Designing a minibinder against a DUF4240 domain-containing protein

A tryptophan set in a loop is the most distinctive residue of this site on a DUF4240 domain-containing protein from Streptosporangiaceae. It shares the surface with other aromatic rings, several prolines and many acidic side chains. All structures and binding outcomes described here are computed predictions, not measurements.

Target sequence: MSMIDAQYLEWFNEQFDYADTLTWCTTTSLHDVLAAYDMQAEHAQPGHLDDLYEFRLFAGRLVHGTLVVQPNGCPTREALLALAQHGPCLSVQWSDTAPPGVTYLDKGQVIAFFDPFHREFHPVPDYASVERWIAATPAGQGMWDEDWALATIITAEALFQGAVDEEWVQATHTAVPEDE

Starting minibinder, 93 residues: MKKEMTEKQRKAVKKLLEKILKYLEENAKNFEKEEEFEFVAEKSQRRLDKLAKKFPELSEPAEYLQKVIEYQAKDPEEVEFYIEAFKEAVEKL

The two are predicted to dock like this:
Amino acid sequence: MSMIDAQYLEWFNEQFDYADTLTWCTTTSLHDVLAAYDMQAEHAQPGHLDDLYEFRLFAGRLVHGTLVVQPNGCPTREALLALAQHGPCLSVQWSDTAPPGVTYLDKGQVIAFFDPFHREFHPVPDYASVERWIAATPAGQGMWDEDWALATIITAEALFQGAVDEEWVQATHTAVPEDE
Amino acid sequence: MKKEMTEKQRKAVKKLLEKILKYLEENAKNFEKEEEFEFVAEKSQRRLDKLAKKFPELSEPAEYLQKVIEYQAKDPEEVEFYIEAFKEAVEKL
Repeated sequence: MSMIDAQYLEWFNEQFDYADTLTWCTTTSLHDVLAAYDMQAEHAQPGHLDDLYEFRLFAGRLVHGTLVVQPNGCPTREALLALAQHGPCLSVQWSDTAPPGVTYLDKGQVIAFFDPFHREFHPVPDYASVERWIAATPAGQGMWDEDWALATIITAEALFQGAVDEEWVQATHTAVPEDE
Repeated sequence: MKKEMTEKQRKAVKKLLEKILKYLEENAKNFEKEEEFEFVAEKSQRRLDKLAKKFPELSEPAEYLQKVIEYQAKDPEEVEFYIEAFKEAVEKL
């Protein structure tokens, strides 16, 4: 059982420092995950997180879903809706190329989208709905206010068992290489 | 033995650095979003520092990015200078 605290977040950031976007979903079929991203399973290969900068997409199984990692860009709206068709999906743009963004979807709908630094700037569907969702997360309002990145991971752990550990990071997972 | 990027690795790294540059050009002087900029830029710094350990030719753009962050919200002329230096270093790759 991992302790999800500031020390864990520091380690997590070191492991995922190549990542633009992290997306957790309940879909366990890697074929279906790749299809949501308009990618073909025959183009997938074994990969390691340390080589993320070489991939278009990197995906590893969780107990209750899949963690998808992108080194460049974010999922399309269509990809997120597909991943969320039958269950929750949480996507965070943890990016060095755009402002951070948090998207939660369920049952094929965007439930909350917000900039965690400026939650009043263009929240979807609206500020009150986003704040209600935030307060209802396992991390709670206080943690989102104090440390949104940690709140994201706490939420991902509760929904997907998605606070990955050293064993997951060192394991071989599925990658789609960047085009030549 | 020299530690050099393959052509595939070089393309991937250059694409990353060009996206970082675009973010810097658009946001480094926006003091209303200083905390957000710091978060994004520090992530970029960690990412590039890790790559520079593997590929020493990336040390120059890594140093310029560090300088942008150091002078952000303190000295706009230094920020502008180091963004331009970063841009030139990326163009050489």

That tryptophan is target Trp94. The binder faces the site mainly with its first two helices, and each trial mutates the incumbent, meaning the best design so far.

Trial 1. With Ile20 changed to Val, the binder is predicted to roughly match the incumbent. Ile20, in helix 1, rests against target Asp96, whereas valine, one carbon smaller, only grazes Asp96 and Thr97. That packing seems to contribute little, and the starting design stays.

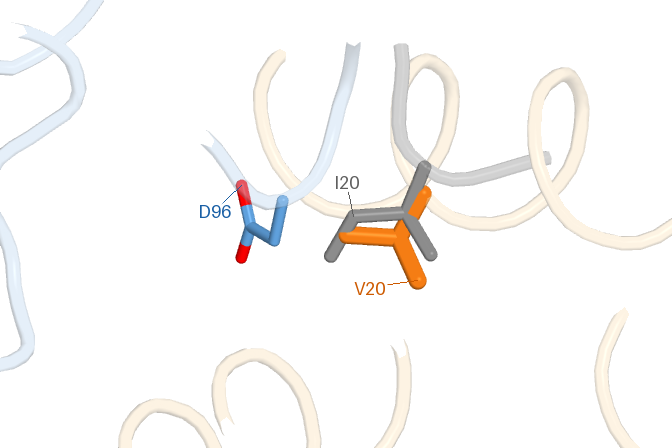
Ile20 to Val near target Asp96, with the old side chain gray, the new one orange and the target residue blue. These views use one predicted model apiece and draw its polar contacts as dashes; some don't hold up in repeat predictions, and the text doesn't count them.

Trial 2. The variant with Tyr23 to Phe and Glu36 to Met has a predicted affinity about level with the incumbent's. Phe23, in helix 1, still lies against target Thr97 and Ala98, so these contacts need no hydroxyl. Met36, in helix 2, keeps target Pro99 and Phe117, loses Pro100, and removes a negative charge near Asp115. Gains and losses may cancel, and neither mutation is kept.

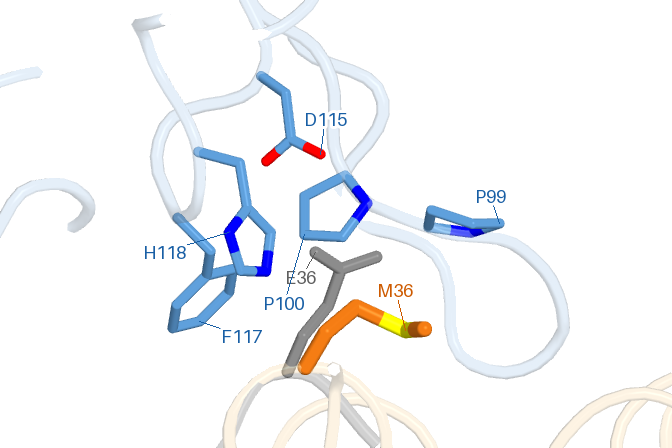
Glu36 to Met, with target Pro99, Pro100, Asp115, Phe117 and His118.

Trial 3. Carrying Lys33 to Ser, the design is predicted to be a stronger binder than the incumbent. The lysine, in the loop between the first two helices, only brushes target His118 and Phe121, and serine makes no steady contact here. Elsewhere, binder Tyr23 gains packing with target Asp96 and Pro99, and binder Lys43 gains a hydrogen bond to the backbone of target Trp94, although helix 1 loses salt bridges. The benefit may therefore be indirect. This variant becomes the incumbent.

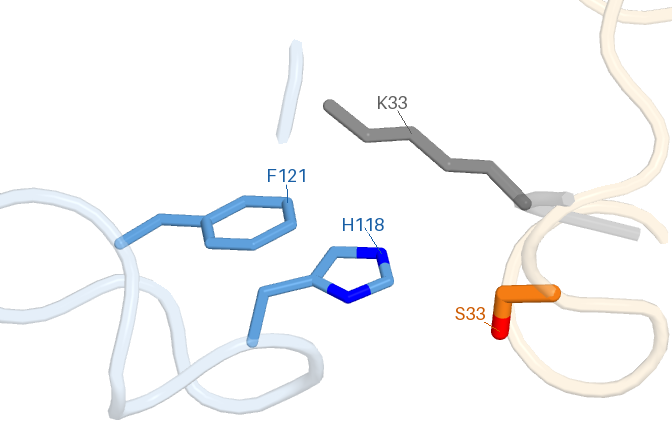
Lys33 to Ser, with target His118 and Phe121.

Trial 4. Bearing Lys19 to Thr and Ser44 to Tyr, the binder is expected to bind far less strongly. Lys19, in helix 1, hydrogen-bonds to target Asn72 and touches Thr97, while Ser44, in helix 2, hydrogen-bonds to target Asp96. The variant cannot be placed reliably on the target, so its contacts are unknown. Tyrosine may be too bulky or threonine too short, and both are dropped.

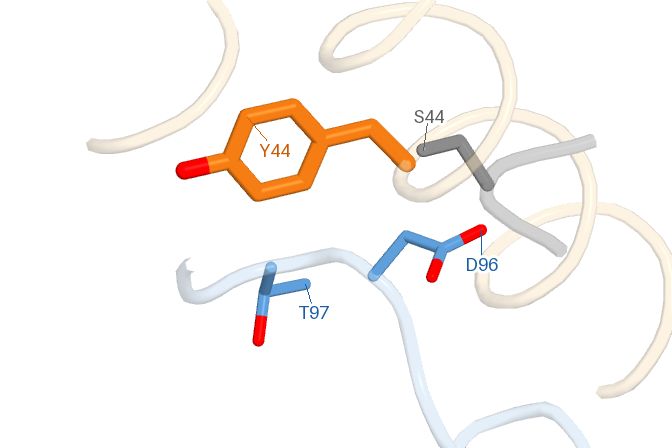
Ser44 to Tyr, with target Asp96 and Thr97.

Trial 5. If Glu42 to Phe and Ser44 to Phe are made together, the incumbent remains the better predicted binder. Position 42, in helix 2, has no steady target contact with either side chain. Phe44 gives up serine's hydrogen bond and packing with target Asp96 and finds no replacement. That loss is a plausible cause, though it is not isolated, and the pair is discarded.

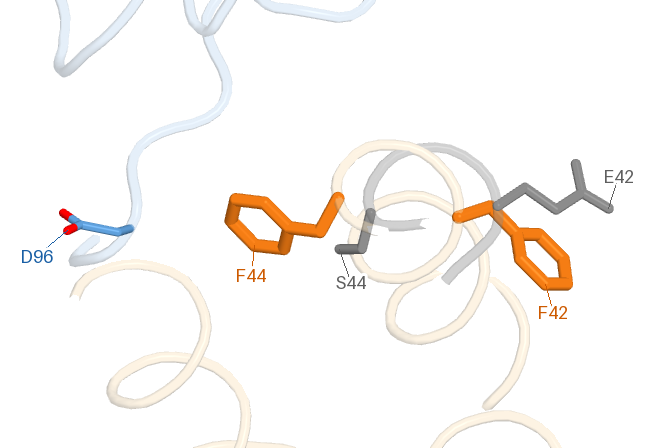
Ser44 to Phe and Glu42 to Phe, with target Asp96.

Trial 6. With Tyr23 to Gly and Glu32 to Lys, predicted affinity rises far above the incumbent's. In the binder's loop, Glu32 hardly reaches target Phe121, but Lys32 forms a salt bridge with Asp115 and lies against His118 and Phe121. Lysine suits such a patch, offering a positive tip to the acid and a hydrocarbon stem to the rings. Gly23 gives up tyrosine's packing along target Asp96 to Pro99, which may let helix 1 settle differently: binder Lys15 and Lys19 regain salt bridges with target Glu178 and Asp20, respectively. Neither mutation can take sole credit, and both join Ser33 in the new incumbent.

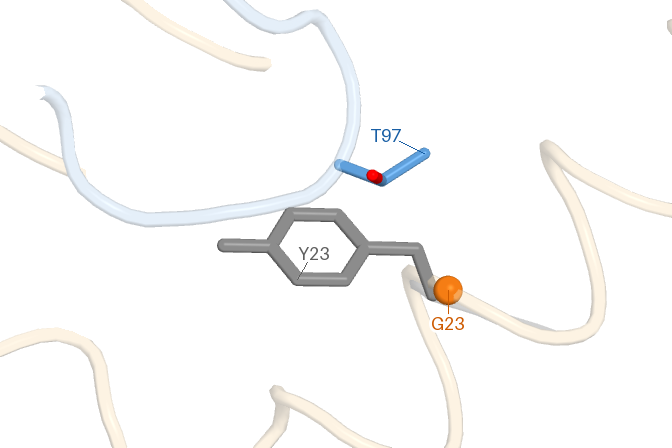
Tyr23 to Gly near target Thr97, with the old binder laid onto the new pose.

Trial 7. Carrying Glu36 to Gly and Phe55 to His, the design is predicted to be a far weaker binder than the incumbent. Glu36 lies against target Pro99, Pro100 and Phe117, while glycine only skims Phe117 and may also loosen helix 2. In the loop after that helix, His55 trades phenylalanine's packing on target Tyr53 for a hydrogen bond. Either loss of packing could matter, and neither mutation is kept.

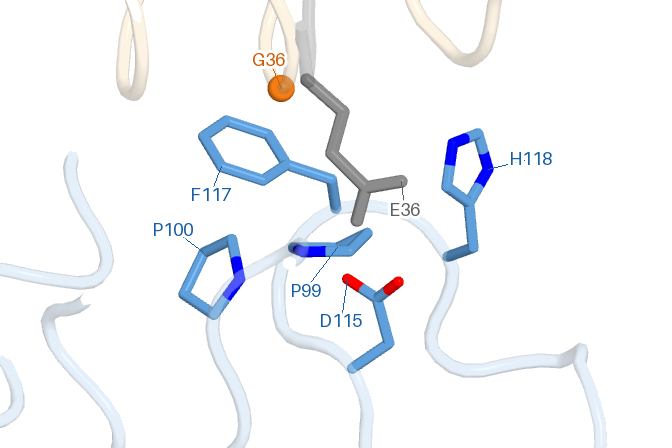
Glu36 to Gly, with target Pro99, Pro100, Asp115, Phe117 and His118.

Trial 8. Bearing Lys54 to Met, the binder is expected to bind less strongly. Lys54, at the end of helix 2, forms a salt bridge with target Asp50 and leans on Tyr53. Methionine is similarly long but uncharged, and merely grazes target Tyr18. The charge appears useful here, and lysine stays.

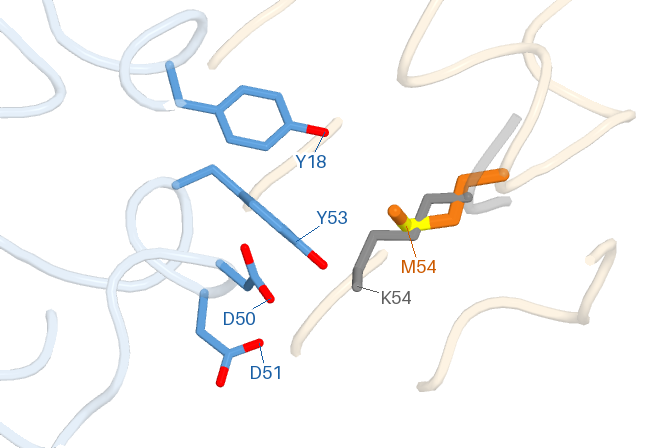
Lys54 to Met, with target Tyr18, Asp50, Asp51 and Tyr53.

Trial 9. If Phe39 is changed to Lys, the incumbent is by far the better predicted binder. Phe39 projects from helix 2 into the aromatic cluster of target Trp94, Phe117 and Trp148. Lysine keeps only the Phe117 contact, presumably because a flexible, charged chain cannot replace a broad nonpolar ring against the tryptophans. Phe39 is retained.

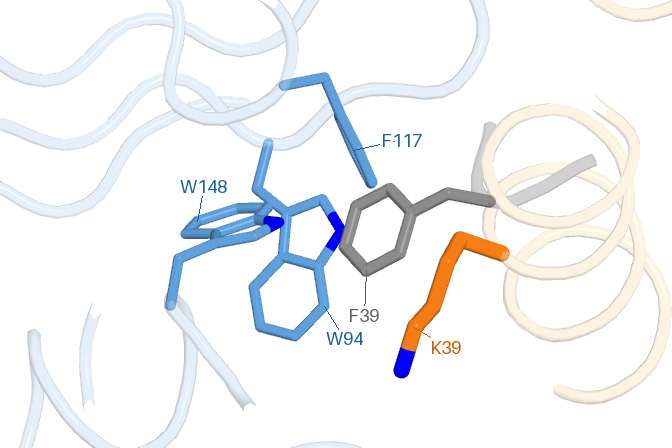
Phe39 to Lys, with target Trp94, Phe117 and Trp148.

Trial 10. The variant combining Gln9 to Asp with Phe39 to Lys sinks far below the incumbent in predicted affinity. Lys39 again loses the target's tryptophans. In helix 1, Gln9 hydrogen-bonds to target Glu54, whereas aspartate sets a like charge beside it. This looks unfavorable, but Lys39 alone already causes a large drop, so any cost of Asp9 is unresolved. Both are discarded.

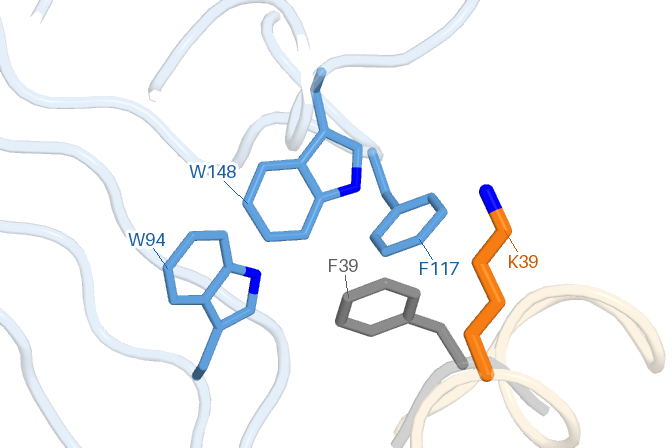
Phe39 to Lys, shown beside target Trp94, Phe117 and Trp148.

Trial 11. Carrying Gly23 to Tyr and Pro56 to Val, the design is modelled as a weaker binder than the incumbent. Tyr23 recovers its packing along target Asp96 to Pro99, but helix 1 loses its contact with target Tyr53 and its salt bridges to Glu178 and Asp20. This fits the idea that a bulky ring shifts the helix. However, position 56 in helix 3, which has no steady target contact before or after, could act through the binder's fold. Neither mutation is kept.

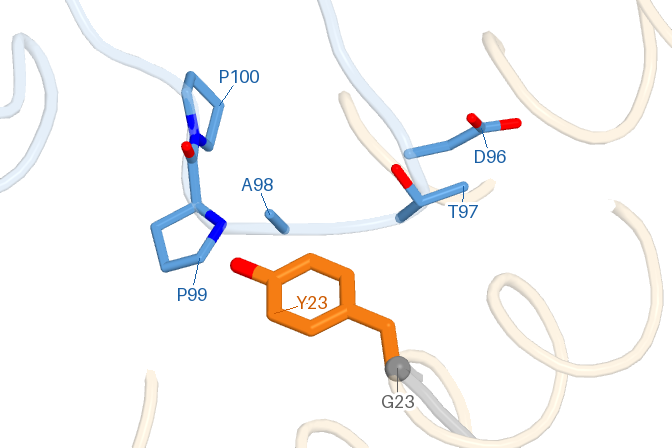
Gly23 to Tyr along target Asp96 to Pro100, with the old binder laid onto the new pose.

Trial 12. Bearing Glu36 to Lys, the binder is expected to bind far less strongly. Lysine turns the like-charge pairing with target Asp115 into a salt bridge and touches Phe117 and His118, but leaves Pro99 and Pro100. Binder Lys19 also loses its salt bridge to target Asp96, and binder Asn27 its hold on target Thr97. Since binder Lys32 already pairs with Asp115 in the incumbent, the new bridge may add too little to offset these losses. Glu36 stays.

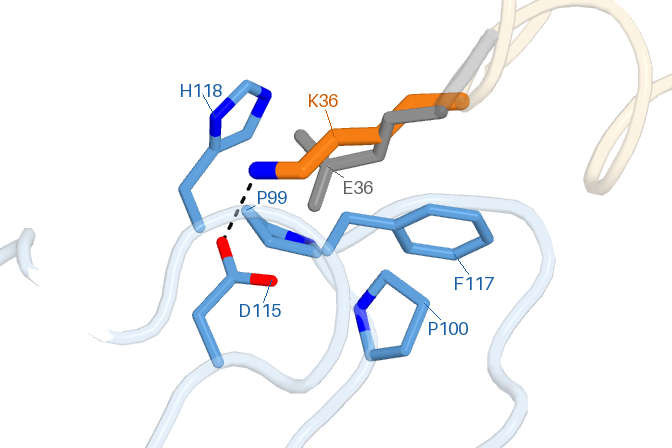
Glu36 to Lys, with target Pro99, Pro100, Asp115, Phe117 and His118.

Trial 13. If Glu36 is changed to Leu, the incumbent is again much the better predicted binder. Leucine removes the charge and keeps target Pro100 and Phe117, but loses Pro99, and the same contacts of binder Lys19 and Asn27 disappear. Methionine is tolerated in the earlier background of trial 2, so a long, unbranched shape may count, but the local contacts do not fully explain so large a drop. Leucine is discarded.

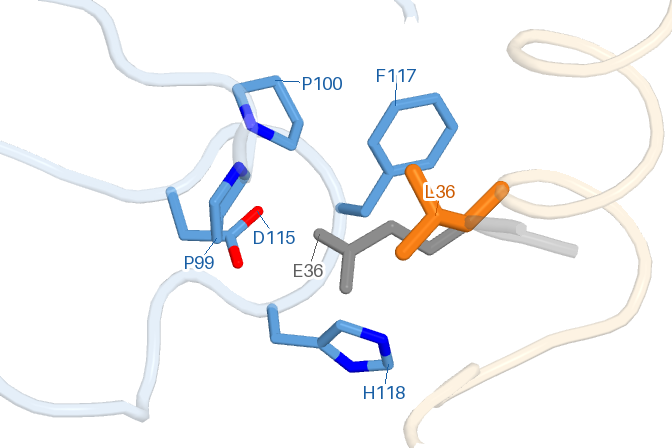
Glu36 to Leu, with target Pro99, Pro100, Asp115, Phe117 and His118.

Trial 14. The Phe31 to Lys variant's predicted affinity falls below the incumbent's. From the binder's loop, Phe31 covers target Ala98 and Pro99, while lysine finds no lasting contact. These small nonpolar residues probably suit a ring better than a charge, and Phe31 stays.

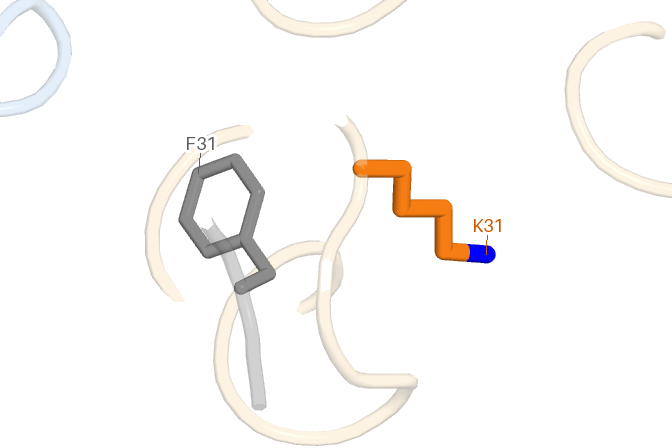
Phe31 to Lys, with the old binder laid onto the new pose and no target residue close enough to draw.

Trial 15. Carrying Ser33 to Lys and Glu36 to Phe, the design is predicted to be a far weaker binder than the incumbent. In the incumbent, Ser33 hydrogen-bonds to target His118, a contact that lysine loses. Phe36 lies on target Ala98, Pro99 and Pro100 but leaves Phe117. Both mutations may contribute, and neither is kept.

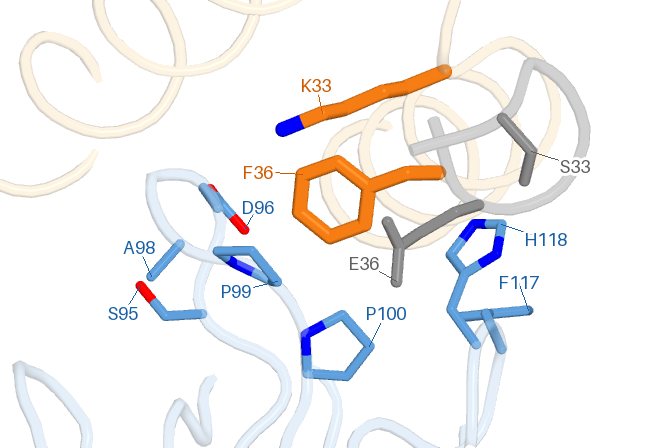
Glu36 to Phe and Ser33 to Lys, with target residues including Ala98, Pro99, Pro100, Phe117 and His118.

Trial 16. Bearing Phe55 to Tyr, the binder is expected to bind less strongly. The ring no longer rests on target Tyr53, and neighboring binder Lys54 loses its salt bridge to target Asp50. The added hydroxyl may unseat this end of the interface, and Phe55 remains.

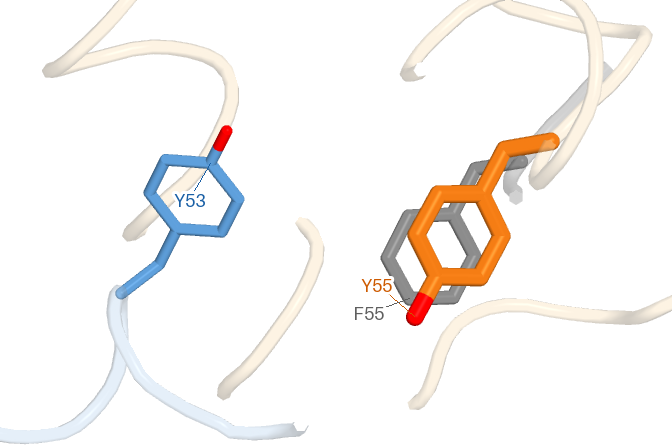
Phe55 to Tyr, with target Tyr53.

Trial 17. If Lys43 is changed to Asp, the incumbent is the better predicted binder by a wide margin. From helix 2, Lys43 hydrogen-bonds to the backbone of target Phe16, Ala19 and Trp94 and lies against Asp17 and Asp96. Aspartate only brushes target Trp94 and Ser95. It probably fails because it is short, cannot donate those bonds and brings negative charge among acids. Lys43 stays.

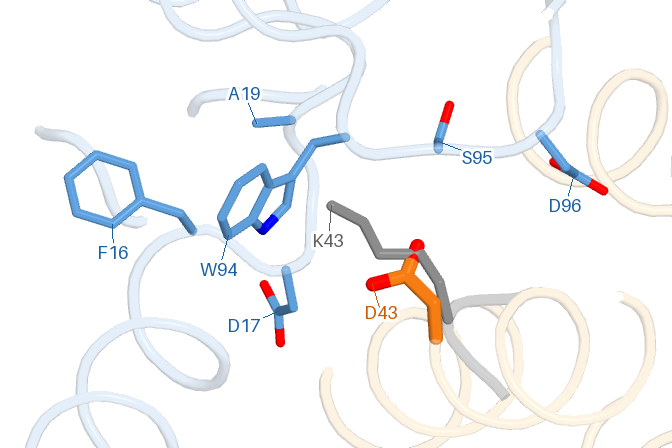
Lys43 to Asp, with target Phe16, Asp17, Ala19, Trp94, Ser95 and Asp96.

The best design overall comes from trial 6. It carries Tyr23 to Gly, Glu32 to Lys and Lys33 to Ser, and is predicted to bind far better than the start.

Final sequence: MKKEMTEKQRKAVKKLLEKILKGLEENAKNFKSEEEFEFVAEKSQRRLDKLAKKFPELSEPAEYLQKVIEYQAKDPEEVEFYIEAFKEAVEKL

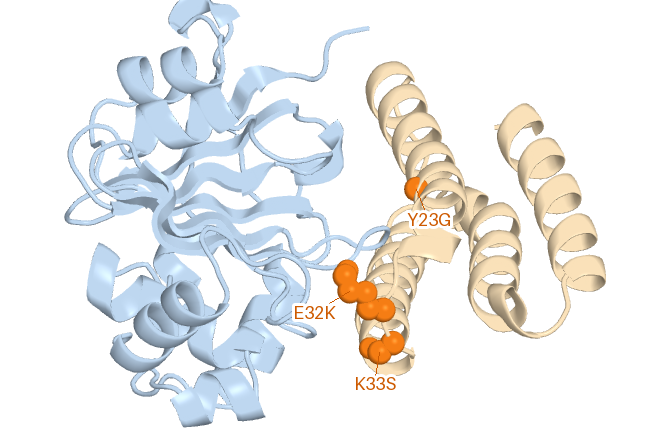
The final complex, with the target pale blue, the binder pale orange and side chains that differ from the start as orange spheres.

The predictions favor a binder that meets this target's acids with positive charges and its nonpolar patches with rings. On helix 2, they favor Phe39 against the aromatic cluster around target Trp94, Lys43 reaching the target backbone, and Lys54 beside target Asp50. Binder Glu36 is favored against the target's prolines and Phe117, despite the like charge nearby. Binder Arg47 also bridges target Asp20 and Asp96, though no trial tests it.

In the binder's loops, the predictions favor phenylalanine at 31 and 55 and a small serine at 33. Support for binder Lys32, Gly23 and a small hydrogen-bonding residue at 44 is less certain, because it comes from paired mutations. The predictions argue against lysine at binder positions 31 and 39, an acid at 43, loss of charge at 54, a more polar ring at 55, and probably bulk at 44. They also disfavor lysine or leucine at 36, where relieving an apparent repulsion comes with lost contacts elsewhere.